The starting design is an antibody Fv modelled against the UPF0102 protein DWV34_11015, from the Terrabacteria group. All structures and binding outcomes here come from computational prediction, and none has been measured in the lab.

Target sequence: MKNHRKTGMEKEETACRFLLTQGYEVIERNFYSRYGEIDIIARDGQYLVFAEVKYRRSTAFGYPGEAVDRRKQQKIHKTAEYYLFCRGMFDRPARFDVVEIIGKKIRVIKNAF

Starting design: VH: EVKLLESGPGLVAPSESLSITCTISGFSLTKIRISWIRQPPGKGLEWLGVILSLGALAFNSLFKSRLSITRDNSKSQVFLEMDSLQTDDTAMYYCAKLTNRRYFDYWGQGTSVTVSS VL: EIVMTQSPKFMSTSIGDRVNITCKATQNVGNLFTWYQQKPGQSPQALIFLASNRHTGVPARFTGSGSGTDFTLTINNVKSEDLADYFCLQSTNEPLTFGSGTKLEIK

Folding the sequences together gives this model.
């Protein structure tokens, strides 16, 4: 028995494990604010990375491009700004990545938005 | 050259609301962070809150229930609203720019607000 | 809330003297710590940011030291224009909090 929340938590955990294999240091997960939420916050070298996890079931060939839409991007950027203020972390370079999961395939799109 | 200038009512009656405008030149509001800070007569400085470059807000919890901070990017103005003023809200009110290194590098000249009958 | 306690509250000194002003935080604030100068009738101006870095245009006779909870502003070779109130700021934790101030008077 799976529901949407349990499936989302499983995909987020998979994304975190993958990021670790890619050399990221995961700092925080599921940061919430009145402006929105951030799925994963991590370091990649000098960058503080705000990562969005996107999942798509593999059903057939044909991979339409998946971008975080502009409204979601604005919420993520605003939430990240609030996070940086709350954590006193203004002076680090920030980057916004996407962890894309299509079936069992995972990739990271660095600086996606 | 960056300049900040506060404009306020001067005198406010107890239980009324305060409205102060900070006018900024030399920077786009979408690139900077503006805080409100006050200084009661003969006393130290109190941080009230901040509007961040993308519009996110943080408030001093002591004042949060009474404060509103908004902005108009096209006019380069940041607004402070404070409700239910009492005589101990008498102070010089400043707007100031918060840097990436978490200090205030530019301050307005301040606007004096007296809360009195 | 992090309380910033300044000492001394008042100081009277002579031109040419060396002055130390201290600020103690109730919690570790790392180095997100700033000293301000407020001359009579003026707005505050930054002196030292990140505990020890001089703000642009600040004379070398102003130095900052310390980290964590204990911070010191040192004014070497005090000049008449140093007559002011001095405030510390911690900006590590919300709310951002200032010290109560030190008034420096020149004899």
């Amino acid at each position: 028995m799976k529901n949407h929340r349990k499936t989302g938590m499983e995909k987020e955990e998979t994304a975190c494990r993958f990021l670790l294999t890619q050399g990221y240091e995961v700092i925080e997960r599921n940061f919430y604010s009145r402006y929105g939420e951030i799925d994963i916050i991590a370091r990649d070298g000098q960058y503080l990375v705000f990562a969005e996890v996107k999942y798509r079931r593999s059903t057939a060939f044909g991979y339409p491009g998946e971008a975080v839409d502009r409204r979601k991007q604005q919420k993520i950027h605003k939430t990240a700004e609030y996070y940086l203020f709350c954590r006193g972390m203004f002076d680090r370079p920030a980057r916004f990545d996407v962890v894309e999961i299509i079936g069992k395939k995972i990739r990271v799109i660095k600086n996606a938005f | 050259e960056v300049k900040l200038l506060e404009s306020g009512p001067g005198l406010v009656a107890p239980s009324e609301s305060l409205s102060i405008t900070c006018t900024i030149s030399g920077f786009s509001l979408t690139k900077i962070r503006i805080s409100w800070i006050r200084q009661p007569p003969g006393k130290g400085l109190e941080w009230l809150g901040v509007i961040l470059s993308l519009g996110a807000l943080a408030f001093n919890s002591l004042f949060k229930s009474r404060l509103s901070i908004t902005r108009d990017n096209s006019k380069s103005q940041v607004f402070l609203e404070m409700d239910s003023l009492q005589t101990d809200d008498t102070a010089m009110y400043y707007c100031a720019k918060l840097t990436n290194r978490r200090y205030f590098d530019y301050w307005g000249q301040g606007t004096s607000v007296t809360v009195s009958s | 809330e992090i309380v910033m306690t300044q000492s001394p509250k008042f100081m009277s000194t002579s031109i040419g003297d060396r002055v130390n002003i201290t600020c103690k935080a109730t919690q570790n604030v790392g180095n997100l710590f700033t000293w301000y100068q407020q001359k009579p009738g003026q707005s505050p101006q930054a002196l030292i940011f990140l505990a020890s870095n001089r703000h642009t245009g600040v004379p070398a006779r102003f130095t900052g030291s310390g980290s964590g909870t204990d911070f010191t502003l040192t004014i070497n070779n005090v000049k008449s224009e140093d007559l002011a109130d001095y405030f510390c700021l911690q900006s590590t934790n919300e709310p951002l909090t200032f010290g109560s101030g030190t008034k420096l008077e020149i004899k």

Numbering runs sequentially along each chain. Binder residues are marked heavy or light, and unmarked residues belong to the target.

The Fv sits on a helical stretch of the target and the loops beside it. Heavy CDR-H2 lies along His77, Lys78, Glu81 and Tyr82 and reaches loop residue Tyr35. Phe85 is surrounded by heavy Trp47, Val50, Leu52, Ala58, Leu98 and Arg102, together with light Glu94. Heavy CDR-H1 and CDR-H3 meet Phe90 in the following loop. Each variant is made from, and compared with, the parent, meaning the best design so far.

## Variant 1: heavy 56 and 57

The mutations are heavy alanine 56 to aspartate and heavy leucine 57 to phenylalanine, in CDR-H2. Heavy Ala56 packs against Tyr35, Lys78 and Tyr82, while the backbone of heavy Leu57 hydrogen bonds to Tyr35. Introduced together, they are a large setback for predicted binding. The variant has no reliable pose. Burying a carboxylate between aromatic rings could be costly, but neither mutation is tested alone.

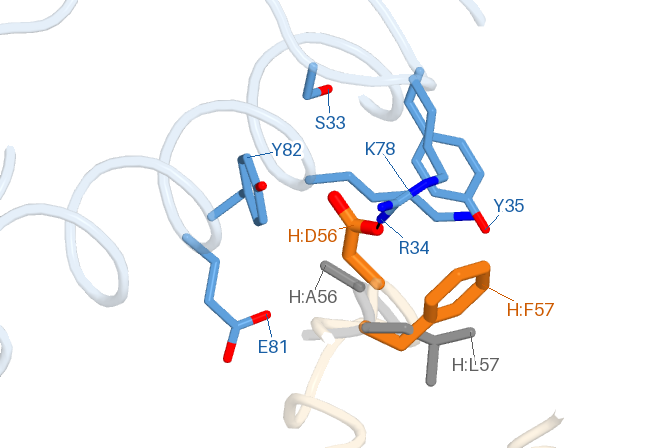
Heavy alanine 56 to aspartate and leucine 57 to phenylalanine near Tyr35, Lys78 and Tyr82, with old side chains gray, new ones orange and target residues blue. Each close-up shows one of several predicted models, with close polar atoms joined by dashes; only those that persist from model to model count as bonds in the text.

## Variant 2: heavy 33

Heavy arginine 33 to lysine alters a CDR-H1 residue that rests on Phe90. Put simply, the mutation is predicted to make the binder stick more tightly, and this variant becomes the parent. Heavy Lys33 keeps the positive charge but leaves Phe90 and only grazes Glu81, so the contacts do not explain the gain.

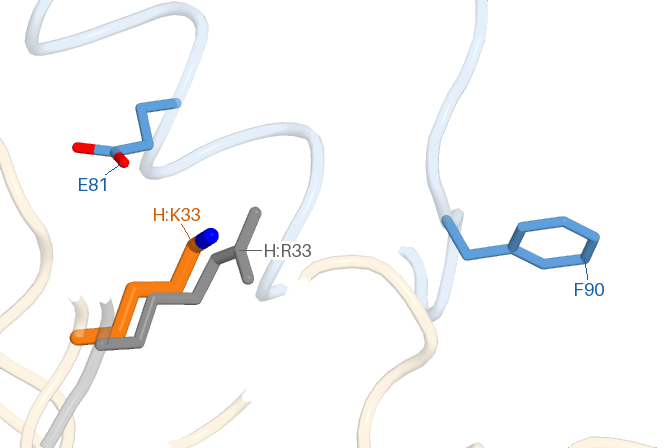
Heavy arginine 33 to lysine, with Glu81 and Phe90.

## Variant 3: heavy 98

Heavy leucine 98 to methionine replaces a CDR-H3 side chain lying against Phe85. It counts as neutral for predicted binding and is not kept. Methionine covers the same ring, suggesting that either nonpolar side chain can do the job.

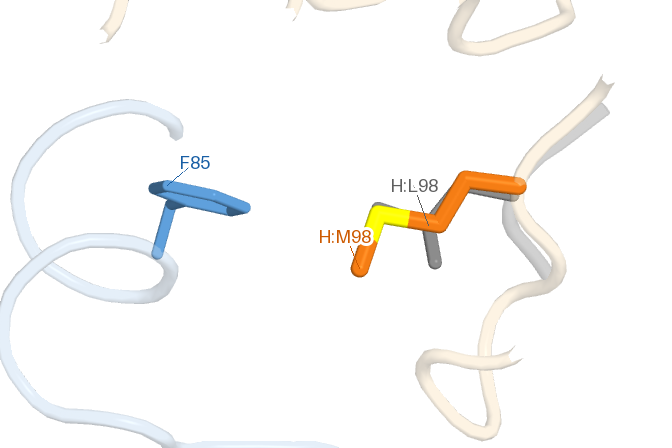
Heavy leucine 98 to methionine, with Phe85.

## Variant 4: heavy 53 and 57

This variant combines heavy serine 53 to arginine and heavy leucine 57 to valine. Heavy Ser53 hydrogen bonds to Glu81 through both backbone and side chain, and heavy Leu57 bonds to Tyr35 through its backbone. Against the target, the variant is predicted to perform better than the parent, and both mutations carry forward. The backbone bonds persist, and heavy Arg53 forms a salt bridge with Glu81. That charge pairing may help, though its effect cannot be separated from the valine's.

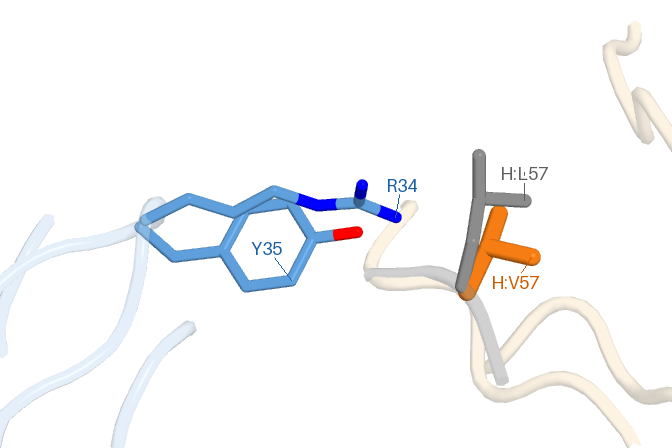
Heavy leucine 57 to valine, with Arg34 and Tyr35.

## Variant 5: heavy 56

Heavy alanine 56 to glutamate changes the residue tucked against Tyr35, Lys78 and Tyr82. With it in the binder, predicted affinity falls sharply, so the parent stays. The glutamate touches the same residues without forming a salt bridge to Lys78, and heavy Leu54 loses its packing on Glu81. A charge here probably gives up water without gaining a partner, which would also fit the aspartate in variant 1.

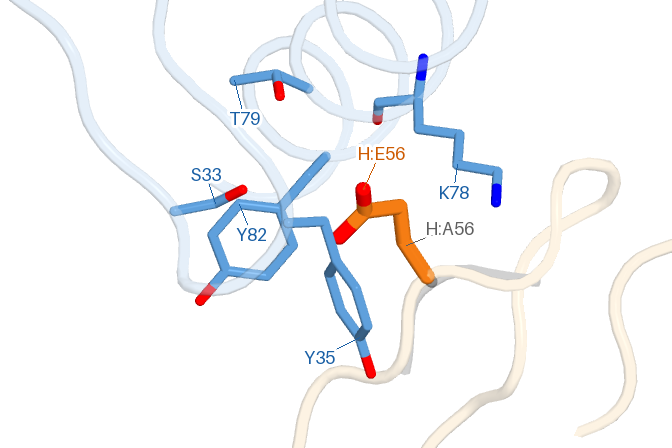
Heavy alanine 56 to glutamate, with Tyr35, Lys78 and Tyr82.

## Variant 6: light 50

Light leucine 50 to phenylalanine enlarges a CDR-L2 residue that contacts Phe90. Introduced into this binder, it is a neutral change for predicted binding and is set aside. The new ring also meets Phe90, apparently offering little beyond what leucine supplies.

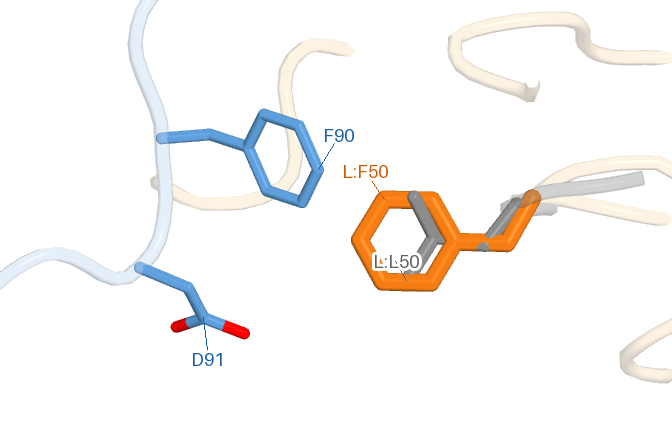
Light leucine 50 to phenylalanine, with Phe90 and Asp91.

## Variant 7: heavy 57 and 102

The mutations are heavy valine 57 to arginine and heavy arginine 102 to tyrosine. Heavy Val57 makes the backbone bond to Tyr35. Heavy Arg102, in CDR-H3, hydrogen bonds to the Phe85 backbone and packs on Phe85, Gly88 and Phe90. Together they are predicted to make the binder stick much less tightly, and both are dropped.

Heavy Arg57 keeps the Tyr35 bond but brings a positive charge close to Arg34. Heavy Tyr102 bonds to the Leu84 backbone instead and leaves Gly88, while still touching both phenylalanines. Repulsion from Arg34 is a plausible cause, although the tyrosine may contribute.

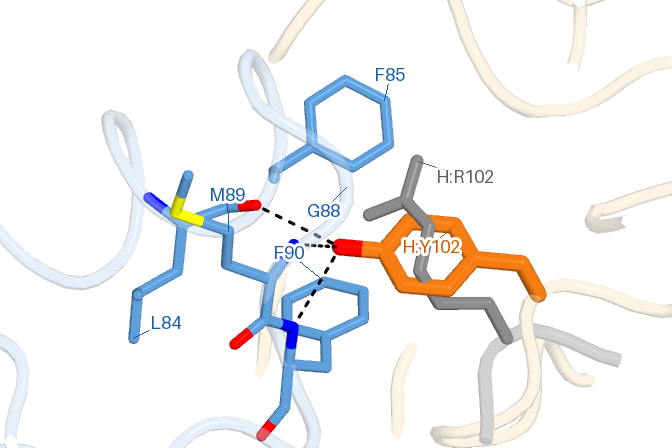
Heavy arginine 102 to tyrosine, with Leu84, Phe85, Gly88 and Phe90.

## Variant 8: heavy 54, 55 and 102

Heavy leucine 54 to serine, glycine 55 to tryptophan and arginine 102 to valine come together. Heavy Leu54 covers His77, Lys78 and Glu81, heavy Gly55 brushes the latter two, and heavy Arg102 spans Phe85, Gly88 and Phe90. The set is a heavy loser in predicted binding and is discarded.

The serine adds a hydrogen bond to Glu81 but gives up His77, the tryptophan only skims Tyr35 and Lys78, and the valine retains just Phe90. Heavy Ala56 also loses Tyr82, and light Leu50 loses Phe90. Thinner packing across the site probably outweighs the added bond.

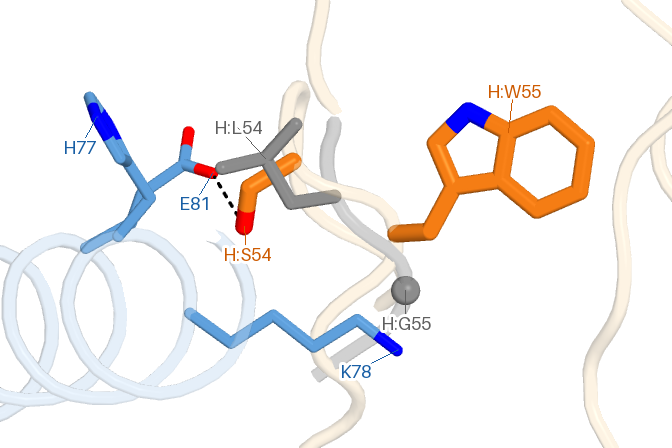
Heavy leucine 54 to serine and glycine 55 to tryptophan, with His77, Lys78 and Glu81.

## Variant 9: heavy 56 and light 93

Heavy alanine 56 to valine is paired with light asparagine 93 to serine. The alanine sits against Tyr35, Lys78 and Tyr82, while the CDR-L3 asparagine has no lasting target contact. The variant is predicted to perform on par with the parent, which stays.

Heavy Val56 reaches Glu81 as well, and light Ser93 remains out of contact. Light Leu32 picks up Gly88, while heavy Arg53 loses its salt bridge. Heavy position 56 seems to have room for a slightly larger nonpolar group.

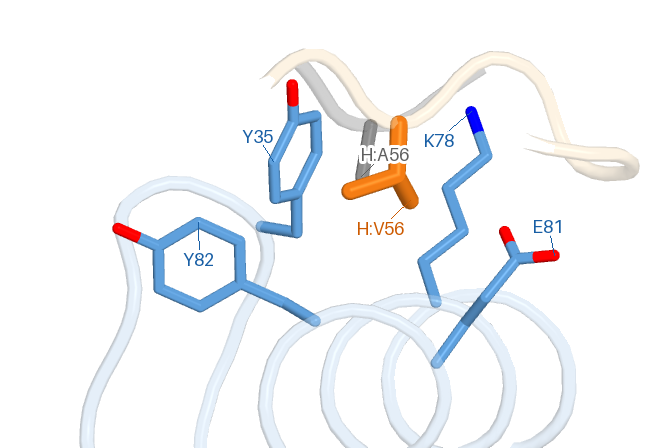
Heavy alanine 56 to valine, with Tyr35, Lys78, Glu81 and Tyr82.

## Variant 10: heavy 50, light 31 and 96

The mutations are heavy valine 50 to arginine, light asparagine 31 to arginine and light leucine 96 to tyrosine. Heavy Val50 and light Leu96 both press on Phe85, and light Asn31 grazes Phe90. With these in the binder, predicted affinity drops steeply, and none is kept. No dependable pose emerges. Larger, more polar side chains may crowd the pocket around Phe85, though the responsible mutation is unknown.

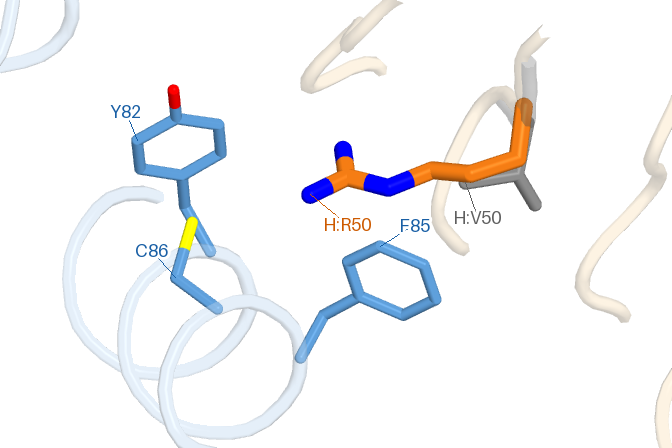
Heavy valine 50 to arginine, with the variant laid onto the parent's pose beside Tyr82, Phe85 and Cys86.

## Variant 11: heavy 56, 57 and 102

This variant carries heavy alanine 56 to proline, valine 57 to leucine and arginine 102 to glycine. The first two positions meet Tyr35 and its surroundings, and the arginine lies across Phe85, Gly88 and Phe90. Introduced together, they are neutral for predicted binding and are not adopted.

Proline and leucine preserve the old contacts, whereas glycine hardly reaches Phe90. Light Leu50 leaves Phe90, but heavy Leu98 gains it and light Leu32 gains Gly88. These neighbours may compensate for the missing arginine.

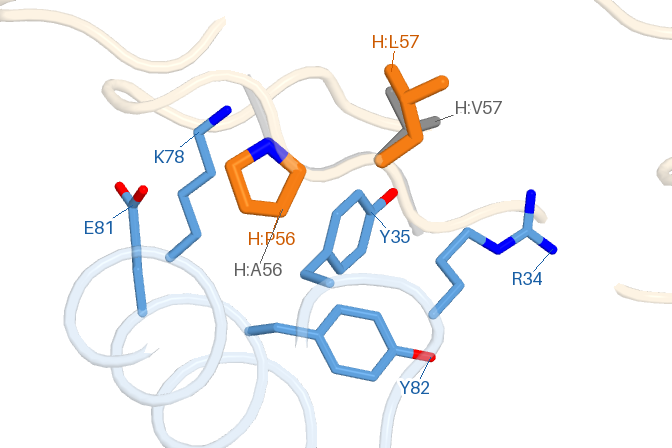
Heavy alanine 56 to proline and valine 57 to leucine, with Arg34, Tyr35, Lys78 and Tyr82.

## Variant 12: heavy 55 and 56

Heavy glycine 55 to aspartate and alanine 56 to lysine alter adjacent residues. The glycine lightly touches Lys78 and Glu81, and the alanine nestles against Tyr35, Lys78 and Tyr82. The pair is predicted to make the binder stick far less tightly, so the parent stands. The pose is too uncertain to read contacts from. A charge at heavy 56 is again suspect, but replacing glycine could also strain the loop.

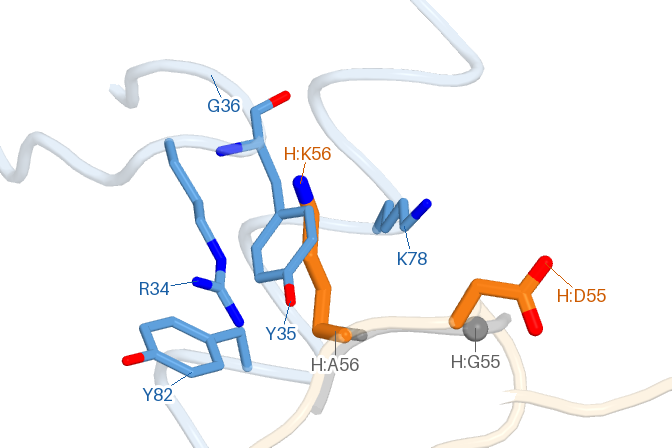
Heavy glycine 55 to aspartate and alanine 56 to lysine, with the variant laid onto the parent's pose near Tyr35, Lys78 and Tyr82.

## Variant 13: heavy 54, 59 and 101

The mutations are heavy leucine 54 to valine, phenylalanine 59 to methionine and arginine 101 to phenylalanine. Heavy Leu54 covers His77, Lys78 and Glu81, heavy Phe59 brushes Arg34, and heavy Arg101 forms a salt bridge with Asp91. The combination is a loser in predicted binding and is dropped.

Valine holds only Glu81, methionine still brushes Arg34, and the new phenylalanine meets Phe90. Heavy Lys33 and Arg53 now pair with Asp91, the latter giving up its Glu81 salt bridge, and heavy Ala56 trades Tyr82 for a backbone bond to Glu81. As in variant 8, reduced packing on the helix may be the cost.

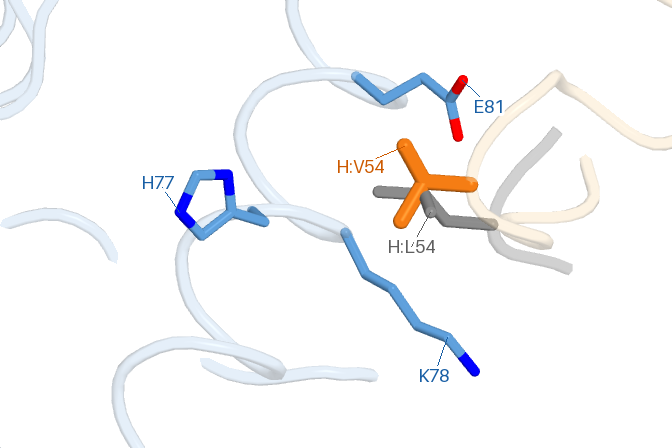
Heavy leucine 54 to valine, with His77, Lys78 and Glu81.

## Variant 14: heavy 52 and 58, light 96

Heavy leucine 52 to alanine, heavy alanine 58 to threonine and light leucine 96 to phenylalanine all change residues touching Phe85. Heavy Leu52 also contacts Glu81. The variant is predicted to perform far worse than the parent and is discarded.

The Fv adopts a different pose, with heavy Ala52 grazing Ala94, Arg95 and Asn111, heavy Thr58 hydrogen bonding to Asn111, and light Phe96 making no stable contact. Reshaping several walls of the Phe85 pocket at once probably undoes the original fit.

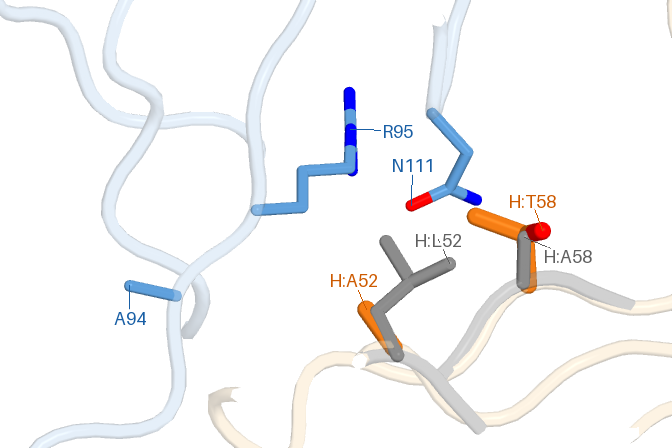
Heavy leucine 52 to alanine and alanine 58 to threonine, with the parent laid onto the new pose near Ala94, Arg95 and Asn111.

## Variant 15: light 94

Light glutamate 94 to aspartate shortens a CDR-L3 side chain resting on Phe85. With it in the binder, predicted affinity holds, and the parent stays. Aspartate scarcely reaches Phe85, and heavy Arg102 loses its packing there. Heavy Lys33 and Arg53 gain salt bridges to Asp91, which heavy Asn100 also touches. These shifts may roughly cancel.

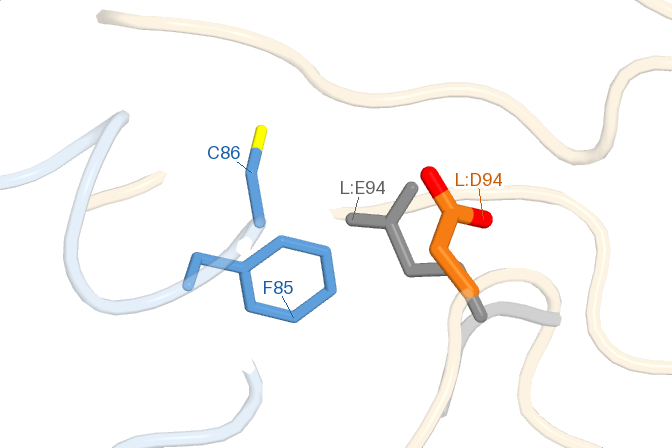
Light glutamate 94 to aspartate, with Phe85 and Cys86.

## Variant 16: heavy 33, 56 and 102

This variant combines heavy lysine 33 to arginine, alanine 56 to valine and arginine 102 to glycine. The lysine grazes Glu81, the alanine contacts Tyr35, Lys78 and Tyr82, and the arginine spans Phe85, Gly88 and Phe90. Introduced together, they improve predicted binding, and the variant becomes the parent.

The restored heavy Arg33 packs on Phe90 and hydrogen bonds to its backbone, heavy Val56 adds Glu81, and heavy Gly102 has little contact. Heavy Ala58 gains Tyr82, heavy Leu98 gains Phe90 and heavy Asn100 gains Asp91. The heavy Arg53 salt bridge and the light Leu50 contact with Phe90 disappear. Lysine is preferred at heavy 33 in variant 2, and the valine and glycine each appear in neutral variants, so the gain probably depends on the combination. Removing heavy Arg102 may let other residues settle around Phe90.

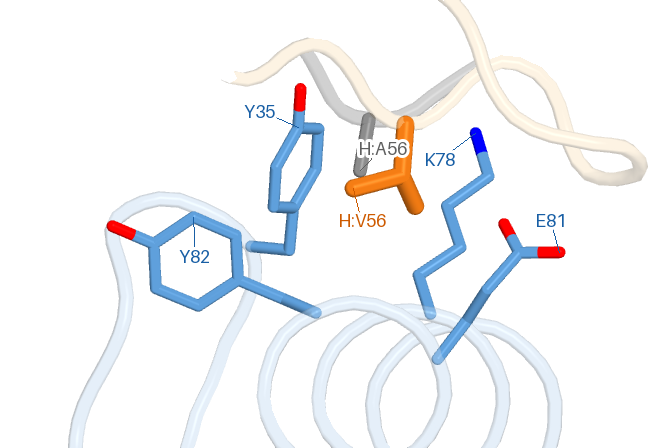
Heavy alanine 56 to valine, with Tyr35, Lys78, Glu81 and Tyr82.

## Variant 17: heavy 53 and 58

The mutations are heavy arginine 53 to lysine and alanine 58 to valine. Heavy Arg53 bonds to Glu81 through its backbone, and heavy Ala58 packs on Tyr82 and Phe85. The binder is predicted to stick just as before, so neither is kept. Both new residues retain those contacts, while light Glu94 loses Phe85. These conservative swaps appear to be tolerated without adding anything.

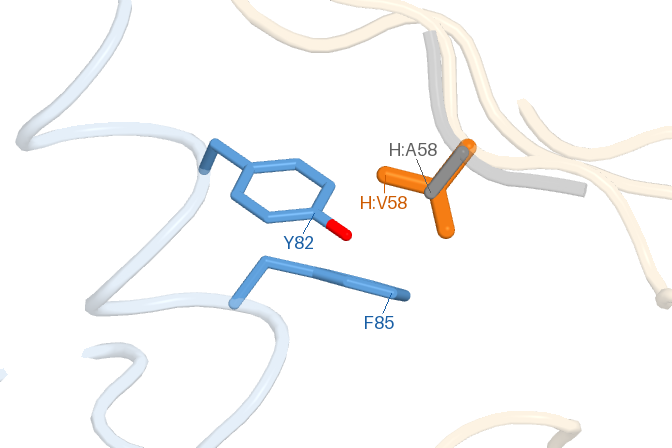
Heavy alanine 58 to valine, with Tyr82 and Phe85.

## The final design

Variant 16 is the best overall, with a confidently modelled interface and predicted binding far better than the start. Its net mutations are heavy serine 53 to arginine, alanine 56 to valine, leucine 57 to valine and arginine 102 to glycine.

Final sequence: VH: EVKLLESGPGLVAPSESLSITCTISGFSLTKIRISWIRQPPGKGLEWLGVILRLGVVAFNSLFKSRLSITRDNSKSQVFLEMDSLQTDDTAMYYCAKLTNRGYFDYWGQGTSVTVSS VL: EIVMTQSPKFMSTSIGDRVNITCKATQNVGNLFTWYQQKPGQSPQALIFLASNRHTGVPARFTGSGSGTDFTLTINNVKSEDLADYFCLQSTNEPLTFGSGTKLEIK

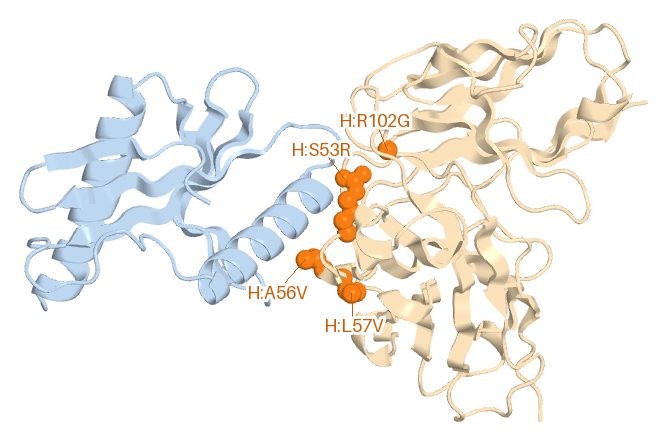
The final complex, with the target pale blue, the binder pale orange and side chains that differ from the start as orange spheres.

## What the target wants

The predictions favor a close-fitting, mostly nonpolar pocket around Phe85, built from heavy Trp47, Val50, Leu52, Ala58 and Leu98 with light Glu94 and Leu96. Methionine at heavy 98 and valine at heavy 58 are tolerated.

Along the helix, they favor leucine at heavy 54 and a compact nonpolar residue at heavy 56: valine, alanine or proline. Heavy 53 and 54 hold Glu81 through backbone hydrogen bonds, and heavy 57 holds Tyr35 the same way. Arginine or lysine suits heavy 53, although its salt bridge seems dispensable.

At the Gly88 to Asp91 loop, the favored design covers Phe90 with heavy Arg33 and Leu98 and light Leu32 and Ser91. Light Thr92 makes a backbone hydrogen bond with Gly88, and glycine suffices at heavy 102.

The clearest thing to avoid is a charge at heavy 56, where glutamate alone sharply lowers predicted binding. Evidence from combined mutations also argues against arginine at heavy 57 beside Arg34, shortening heavy Leu54, replacing heavy Gly55 with a bulky or charged residue, and rebuilding several sides of the Phe85 pocket at once.